Shaping an antibody Fv against a STAS/SEC14 domain-containing protein

A surface rich in glycine poses an awkward chemical problem, because it gives a binder few side chains to grip, and any backbone buried there has to give up its hydrogen bonds to water. This site, on a STAS/SEC14 domain-containing protein from Alphaproteobacteria, combined largely hydrophobic strands with glycine-rich loops carrying both acidic and basic residues.

Target sequence: MSLHFQPIHLSDTERQILFVDGGVVAVLVRLSDAHGDEAGRWSLEAGFGRVGDPNPPTFESLDEAQAWIKGQIG

Starting Fv: VH: QVQLQQWGAGLLKPSETLSLTCAVYGGSFSGHTYSWIRQPPGKGLEWIGEIDDRGYALYNPSLKSRVTMSVDTSKNQFSLKVSSVTAADTAVYFCARLTDDSGIPDVWGKGTTVTVSS VL: QSVLTQPPSASGTPGQRVSISCSGSSSNIELVNVWWYQQLPGTAPKLLIFGNDERPSGVPDRFSGSKSGTSASLAISGLRSEDEADYYCAAQDIIQIMVVFGTGTKVTVL

A model of the two together, with the target as the first chain:
Amino acid sequence: MSLHFQPIHLSDTERQILFVDGGVVAVLVRLSDAHGDEAGRWSLEAGFGRVGDPNPPTFESLDEAQAWIKGQIG
Amino acid sequence: QVQLQQWGAGLLKPSETLSLTCAVYGGSFSGHTYSWIRQPPGKGLEWIGEIDDRGYALYNPSLKSRVTMSVDTSKNQFSLKVSSVTAADTAVYFCARLTDDSGIPDVWGKGTTVTVSS
Amino acid sequence: QSVLTQPPSASGTPGQRVSISCSGSSSNIELVNVWWYQQLPGTAPKLLIFGNDERPSGVPDRFSGSKSGTSASLAISGLRSEDEADYYCAAQDIIQIMVVFGTGTKVTVL
Repeated sequence: MSLHFQPIHLSDTERQILFVDGGVVAVLVRLSDAHGDEAGRWSLEAGFGRVGDPNPPTFESLDEAQAWIKGQIG
Repeated sequence: QVQLQQWGAGLLKPSETLSLTCAVYGGSFSGHTYSWIRQPPGKGLEWIGEIDDRGYALYNPSLKSRVTMSVDTSKNQFSLKVSSVTAADTAVYFCARLTDDSGIPDVWGKGTTVTVSS
Repeated sequence: QSVLTQPPSASGTPGQRVSISCSGSSSNIELVNVWWYQQLPGTAPKLLIFGNDERPSGVPDRFSGSKSGTSASLAISGLRSEDEADYYCAAQDIIQIMVVFGTGTKVTVL
């Protein structure tokens, strides 16, 4: 299993795409200052396959997000 | 070998709800993600969405307002509903299972022809 | 309405090489892997290529895939009559958050 993040720049919002073995499993967005205490955390904007969750957590870092996503994949 | 068997009503009138079911044989239902893909007569493939064994779904944005997928783990089945059908929903509907590692539709059902009459 | 664009048809005689293009965008093919399906008349699609250029077990090596920029290509070398089918590319689109298919190419063996 090979995981890597790819940054993309769409509008002013910082996004990261997580690839697992060349397939996209997640799109993460960095929360803006408008989110108060959660500003600067990463949120799951979308998940493919088994990464979906109706109430995903936010993450303090991309490392934390990756660990959680690996747990969802199994 | 994993096999998918699908069924549902093939002839509908406009405004009715399309309902299709797909059953998984010869392998585990749990731990996998499933998909519905349709193909209008003489035309290409259109992804409708995907749903995992826990019931969490991702839908084609252009269809999302009319489409619902569900799972029944006790029967190893997943289902598709499309509400308020029109002639544009006439198609062959395929169920599929995604690969474990790449998330690609790999095992396909044989298709169900759905015709929406005028 | 996001689709990948393919030529509607391609043809060749037995033994020839046929190539099918698949044109996408920076929100799909440029970022993600492309896979290909073969669909024989009256049947479900069969996975032919994944990971841009990898073949599942049982797919002959005369089928090959490639990708450059926002475009992908499927090549069929040593064309045979049983290759007469429709061919579709596919990829994830990370803006629409969906799978998009190509418009399809009917390959005819003359």

All structures and binding effects described here came from computation rather than measurement. Binder residues carry H: for the heavy chain or L: for the light chain, and residues without a prefix belong to the target. Numbering is sequential along each chain and follows no antibody scheme. Each step was made on the template, meaning the best design up to that point.

Predicted binding after H:R54D + L:Q92A was weaker than for the starting design. In CDR-H2, H:Arg54 had hydrogen bonded to the backbone of Arg50 and Gly52, despite lying near the positive charge of Arg50. In CDR-L3, L:Gln92 had bonded to the Val24 backbone and rested against Val24 and Phe48. The variant could not be placed reliably on the target, so the loss of these bonds was only a plausible cause.

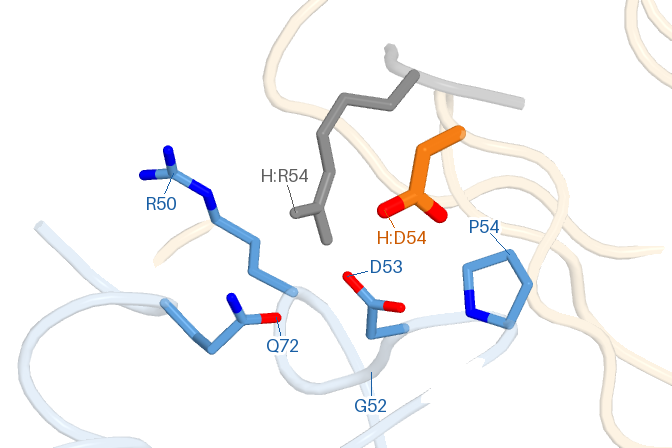
H:R54D beside Arg50, Gly52, Asp53, Pro54 and Gln72, with the old side chain in gray, the new one in orange and target residues in blue. Throughout, dashed lines are the polar contacts of just the one model drawn; some don't hold up in repeat predictions, and the text doesn't count them.

For the H:T33G + H:Y56R variant, computed affinity fell relative to the template. H:Thr33 in CDR-H1 had sat against Gly49, and H:Tyr56 in CDR-H2 against Asp53 and Pro54. No dependable pose emerged, but removing one side chain and trading a ring for a flexible cation may have uncovered this loop.

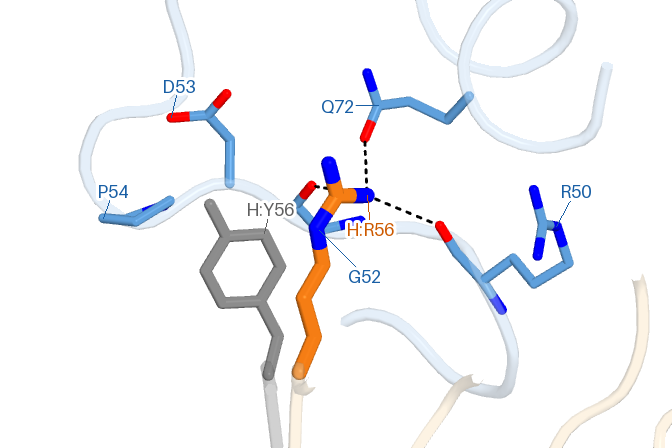
H:Y56R with target residues Arg50, Gly52, Asp53, Pro54 and Gln72.

Against the template, H:D52W + H:G103N likely won on predicted binding. H:Asp52 in CDR-H2 had only grazed Gly49 and Arg50, whereas tryptophan packed against both and hydrogen bonded to the Gly52 backbone. In CDR-H3, H:Asn103 brushed Val24, Val25, Phe48 and Gly49, where glycine had made no lasting contact. Nearby, H:Asp101 and H:Ser102 engaged Asp21, although H:Arg54 lost its backbone bonds. Fuller coverage of the loop probably helped, but neither mutation was tested alone. Both were carried forward.

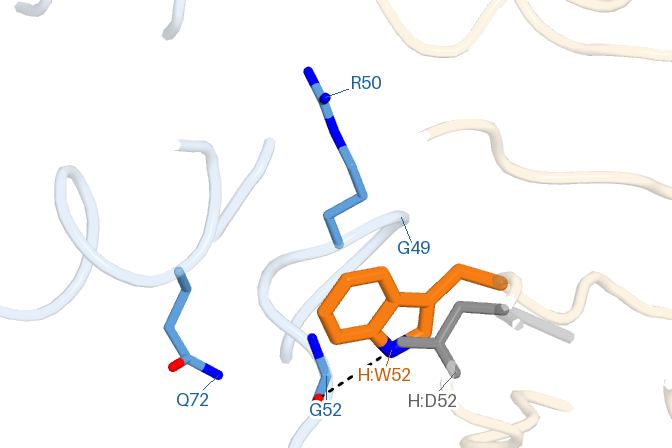
H:D52W with target residues Gly49, Arg50, Gly52 and Gln72.

H:N103W + L:Q92F made for a far worse predicted binder. Both original amides had faced Val24 and Phe48, and the variant had no trustworthy pose. Aromatic rings might seem suited to that hydrophobic patch, but two together may have crowded it, and a phenylalanine side chain could not have replaced the bond from L:Gln92 to the Val24 backbone.

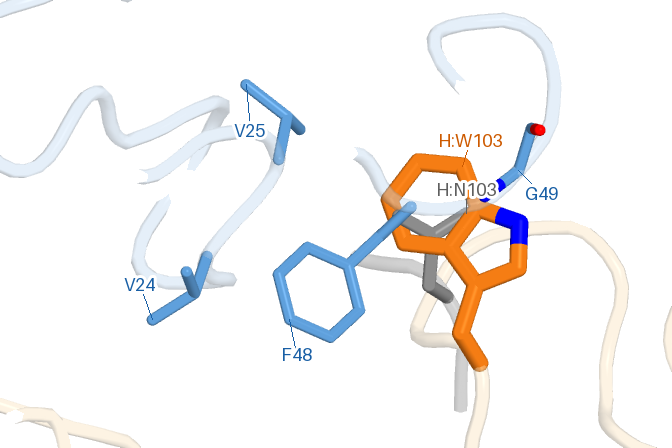
H:N103W with target residues Val24, Val25, Phe48 and Gly49.

H:E50S + H:Y56L gave what was expected to be a much poorer binder than the template. H:Glu50 in CDR-H2 had hydrogen bonded to the Gly49 backbone, while H:Tyr56 lay across Gly52, Asp53 and Pro54. The new contacts could not be established. Serine was perhaps too short to reach the backbone, and branched leucine a poor substitute for a flat ring.

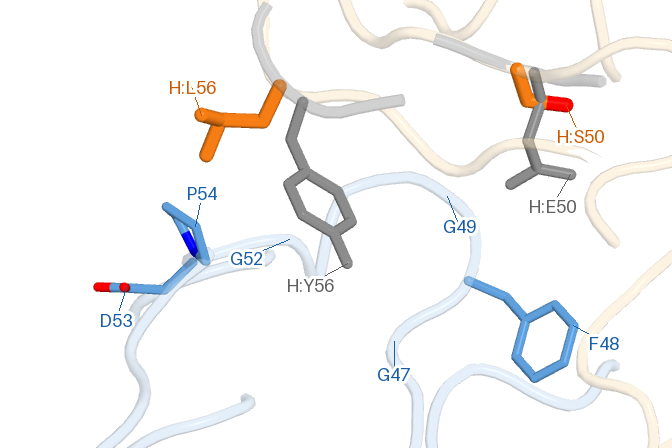
H:Y56L and H:E50S with target residues Gly47, Phe48, Gly49, Gly52, Asp53 and Pro54.

L:S26Y + L:L31V was predicted to make the Fv more potent at binding. Both positions lay in CDR-L1. L:Ser26 had hardly reached Leu10, but tyrosine packed against Ile8 and Leu10 and bonded to the His9 backbone. L:Leu31 had touched Ile8 and Ile17, and the shorter valine kept only Ile17. Tyrosine plausibly suited this mix of aliphatic side chains and exposed backbone, though the gain belonged to the pair. Both joined the template.

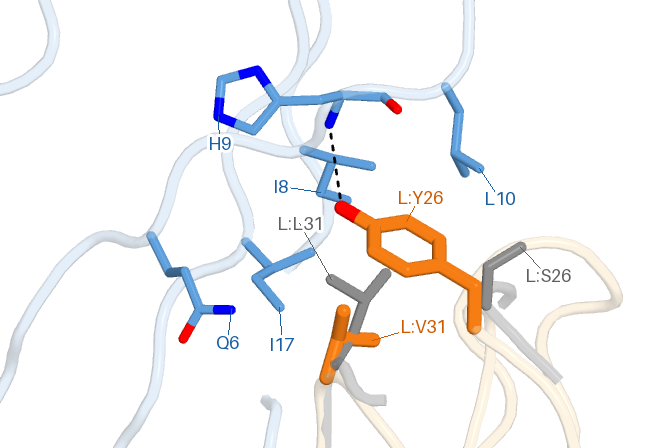
L:L31V and L:S26Y with target residues Gln6, Ile8, His9, Leu10 and Ile17.

Modelled binding after H:L58D + H:D101V was far weaker. In CDR-H3, valine removed a negative charge beside Asp21 and packed against Met1, Val20, Asp21 and Ile73, which looked favorable. However, H:Leu58 in CDR-H2 had leaned on Phe48, and aspartate merely skimmed that region. H:Ser102 also lost its bond to the Asp21 backbone. Replacing a hydrophobic partner of Phe48 with a carboxylate may have outweighed the new contacts.

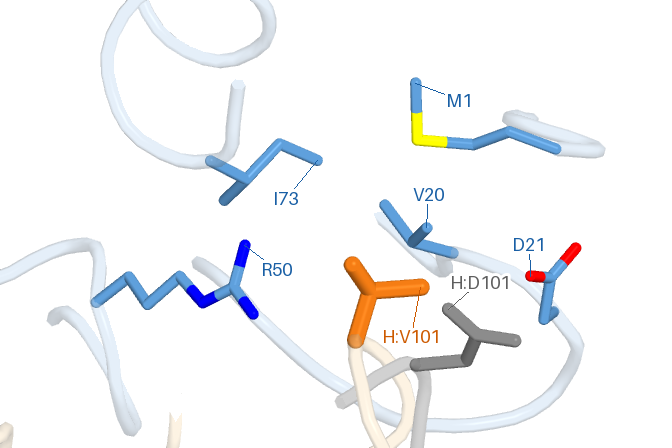
H:D101V with target residues Met1, Val20, Asp21, Arg50 and Ile73.

For the H:W52Y variant, predicted affinity fell. Tyrosine kept the contact with Arg50 but lost tryptophan's packing on Gly49 and its bond to the Gly52 backbone. New links from H:Asp100 and H:Asp101 to Arg50 apparently did not compensate, and L:Tyr26 slipped off Ile8. This single mutation suggested that an aromatic ring was not sufficient here.

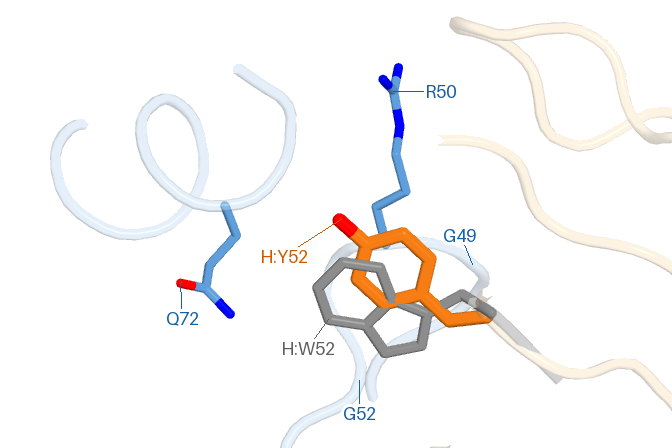
H:W52Y with target residues Gly49, Arg50, Gly52 and Gln72.

Against the template, H:W52N likely won on computed binding. Asparagine gave up the indole's packing but kept the bond to the Gly52 backbone. Around it, H:Thr33 gained a bond to the Gly49 backbone, H:Arg54 regained one to the Arg50 backbone, and H:Glu50 settled against Phe48, while H:Asp101 and H:Ser102 let go of Asp21. Tryptophan and asparagine both made the Gly52 bond that aspartate and tyrosine lacked, and the smaller of the two presumably let its neighbors close in. H:Asn52 became part of the template.

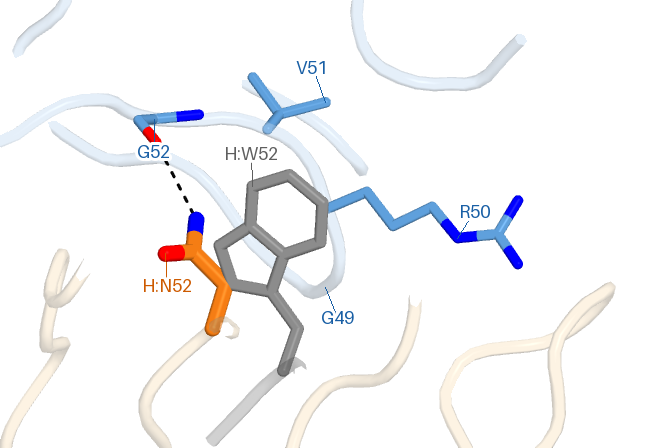
H:W52N with target residues Gly49, Arg50, Val51 and Gly52.

H:L98Q + H:D100Y made for an essentially unchanged binder in the prediction. In CDR-H3, glutamine lost the faint touch of H:Leu98 on Gly49. Tyrosine exchanged the salt bridge between H:Asp100 and Arg50 for packing on Ile73 and a bond to the Gly74 backbone. The pose shifted, and gains and losses seemed to cancel, so the template was kept.

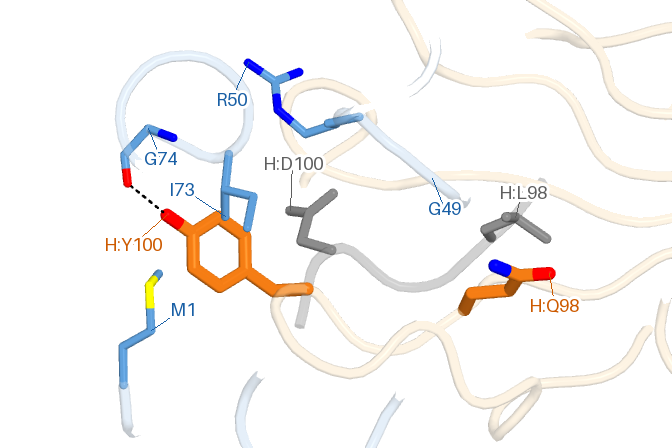
H:D100Y and H:L98Q with target residues Met1, Gly49, Arg50, Ile73 and Gly74.

H:G31M + H:E50F was expected to bind about on par with the template. H:Gly31 in CDR-H1 had bonded to Arg50 through its own backbone, and methionine packed against that residue instead. Phenylalanine covered Phe48 and Gly49 but lacked glutamate's bond to the Gly49 backbone, and the H:Asp100 salt bridge also disappeared. Added nonpolar contact may have paid for the lost polar ones. Neither mutation was retained.

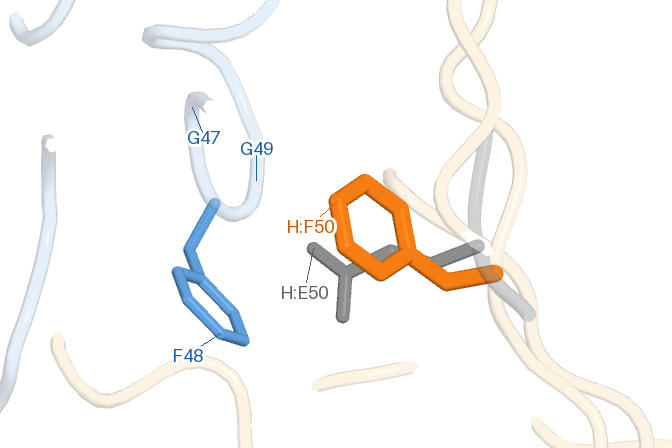
H:E50F with target residues Gly47, Phe48 and Gly49.

H:E50Q + H:R54Q was computed to leave the Fv less potent at binding. H:Glu50 had held Phe48 and the Gly49 backbone, while H:Arg54 had bonded to the backbone of Arg50 and Gly52 and formed a salt bridge with Asp53. The glutamines made only glancing contacts, H:Gln50 around Phe48 and H:Gln54 at Pro54. Staying polar was apparently not enough to preserve the hold on this loop.

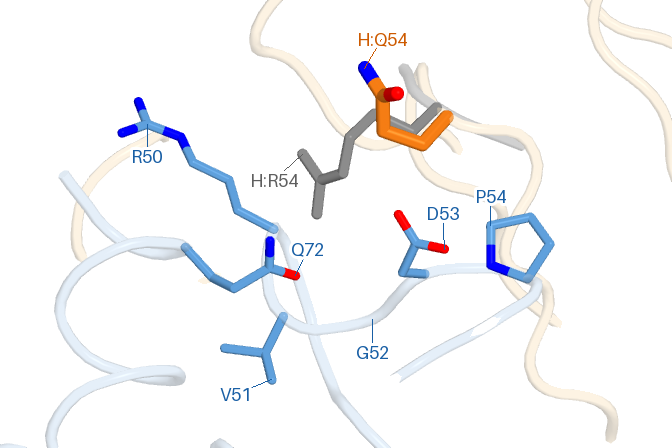
H:R54Q with target residues Arg50, Val51, Gly52, Asp53, Pro54 and Gln72.

Predicted binding after L:V32S + L:Q92M was weaker. L:Val32 in CDR-L1 had been only lightly in touch with the surface around Phe19 and Val24, as was its replacement. Methionine preserved the packing of L:Gln92 on Val24 and Phe48 but lost the Val24 backbone bond. That seemed the likelier cause, although H:Gly31, H:Thr33 and H:Glu50 also lost contacts.

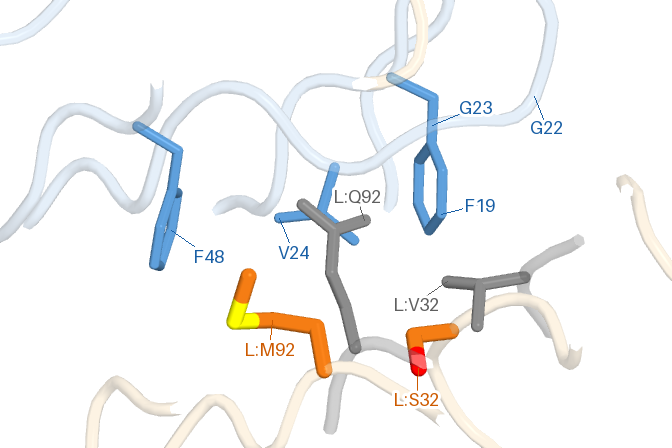
L:Q92M and L:V32S with target residues Phe19, Gly22, Gly23, Val24 and Phe48.

For the H:L58M + L:Q92L variant, modelled affinity dropped below that of the template. Methionine kept the contact of H:Leu58 with Phe48 but not with Ala46. L:Leu92 packed against Val24 and Phe48 without glutamine's hydrogen bond, and H:Glu50 came away from Phe48 and Gly49. The result again pointed to a role for the L:Gln92 amide, without isolating it.

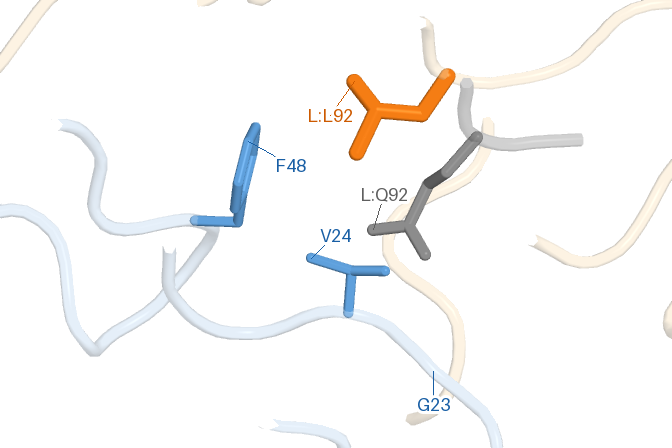
L:Q92L with target residues Gly23, Val24 and Phe48.

Against the template, H:N52D + H:R54K likely lost on predicted binding, and by a wide margin. Aspartate rested against Arg50 but lacked asparagine's bond to Gly52. Lysine kept the Arg50 backbone bond and reached Gln72, yet lost arginine's Gly52 bond and its salt bridge with Asp53. Aspartate normally cannot donate a side-chain hydrogen bond, and lysine lacks arginine's broad spread of donors, which may explain why two conservative-looking mutations cost so much.

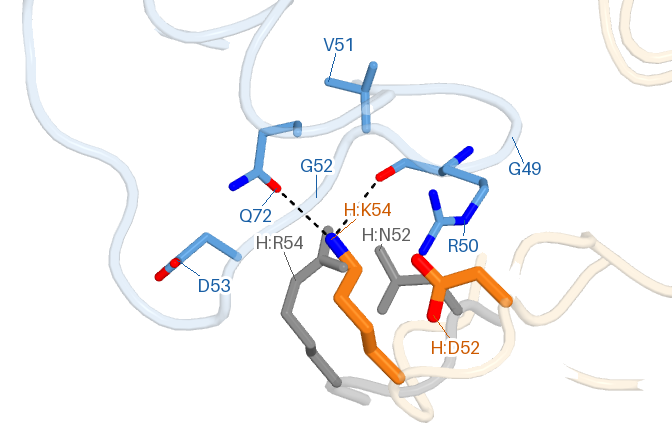
H:R54K and H:N52D with target residues Gly49, Arg50, Val51, Gly52, Asp53 and Gln72.

H:Y56D + H:L58V made for a far worse binder in the model. H:Tyr56 had bonded to the Gly47 backbone and covered Gly47, Gly52 and Asp53, whereas aspartate touched only Gly52. Valine lost leucine's packing on Ala46 and Phe48 and scarcely reached Gly47. Both side chains were probably too short, and a new negative charge near Asp53 may have added to the cost.

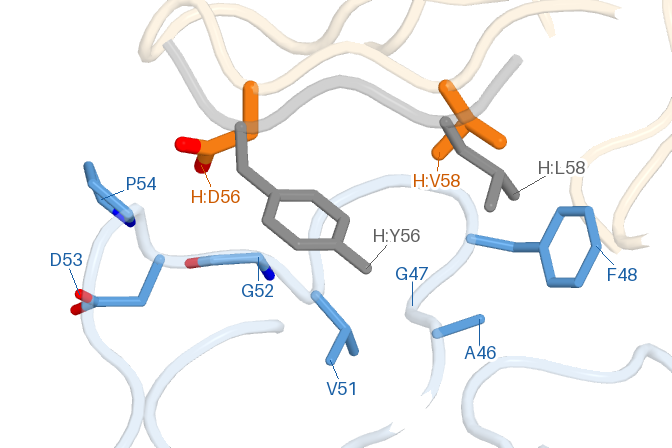
H:Y56D and H:L58V with target residues Ala46, Gly47, Phe48, Gly52, Asp53 and Pro54.

H:T33F yielded what was predicted to be a poorer binder than the template. Threonine had packed against Gly49 and hydrogen bonded to the backbone of Gly49 and Arg50. Phenylalanine touched both residues but bonded to neither, and H:Gly31 and H:Asp100 lost their links to Arg50. A small hydroxyl side chain seemed to fit this stretch of backbone better than a bulky ring.

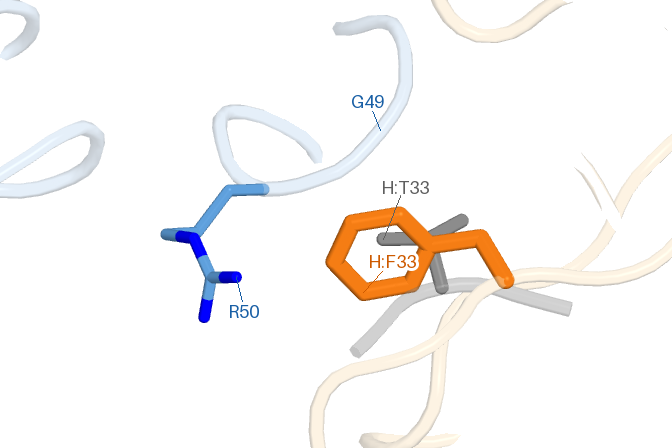
H:T33F with target residues Gly49 and Arg50.

H:G55F was expected to render the Fv less potent at binding. H:Gly55 had just brushed Pro54, and phenylalanine found no stable partner, so direct contacts did not explain the result. Glycine may have allowed a CDR-H2 turn that phenylalanine strained. Elsewhere, H:Glu50 left Phe48, and H:Gly31 and H:Asp100 lost their bonds to Arg50.

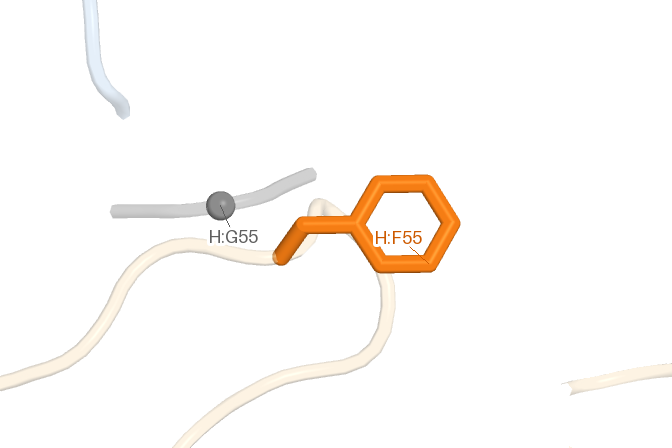
H:G55F, with no target residue close enough to be drawn.

The best design overall was the template produced by the H:W52N step. Relative to the start it carried H:D52N + H:G103N + L:S26Y + L:L31V, and it was predicted to bind far better, with a confidently modelled interface.

Final Fv: VH: QVQLQQWGAGLLKPSETLSLTCAVYGGSFSGHTYSWIRQPPGKGLEWIGEINDRGYALYNPSLKSRVTMSVDTSKNQFSLKVSSVTAADTAVYFCARLTDDSNIPDVWGKGTTVTVSS VL: QSVLTQPPSASGTPGQRVSISCSGSYSNIEVVNVWWYQQLPGTAPKLLIFGNDERPSGVPDRFSGSKSGTSASLAISGLRSEDEADYYCAAQDIIQIMVVFGTGTKVTVL

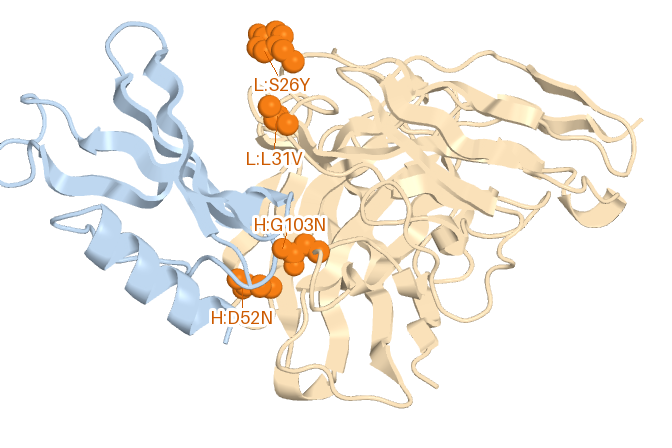
The whole final complex, with the target in pale blue, the binder in pale orange and side chains that differ from the start as orange spheres.

Above all, the predictions favored hydrogen bonds to the target's backbone from Gly47 to Gly52. That meant a small hydroxyl at H:Thr33, a compact neutral donor at H:Asn52, and a guanidinium at H:Arg54 that could also pair with Asp53. H:Gly31 and H:Asp100 held Arg50, and H:Glu50 bonded to Gly49, although variants that traded these contacts for new packing came out about level.

Around those bonds, the preferred designs laid a flat ring, H:Tyr56, over the glycines and surrounded Phe48 with aliphatic side chains at H:Leu58 and L:Ile97. L:Gln92 supplied both packing and a bond to the Val24 backbone, L:Asn33 held Asp21 and Gly22, L:Ile94 covered Ile8, and H:Asn103 rested on Gly49. The pair L:Tyr26 and L:Val31 was also favored, though neither remained among the main contacts of the final model.

The predictions argued against phenylalanine in place of H:Thr33 or H:Gly55, and preferred H:Asn52 to either ring tried there. With less certainty, since the mutations came in pairs, they also argued against acids in place of H:Asn52, H:Arg54, H:Tyr56 or H:Leu58, and against nonpolar replacements for L:Gln92. At this site, a side chain that gave up a bond to the target's backbone and offered only packing never belonged to a variant with better predicted binding.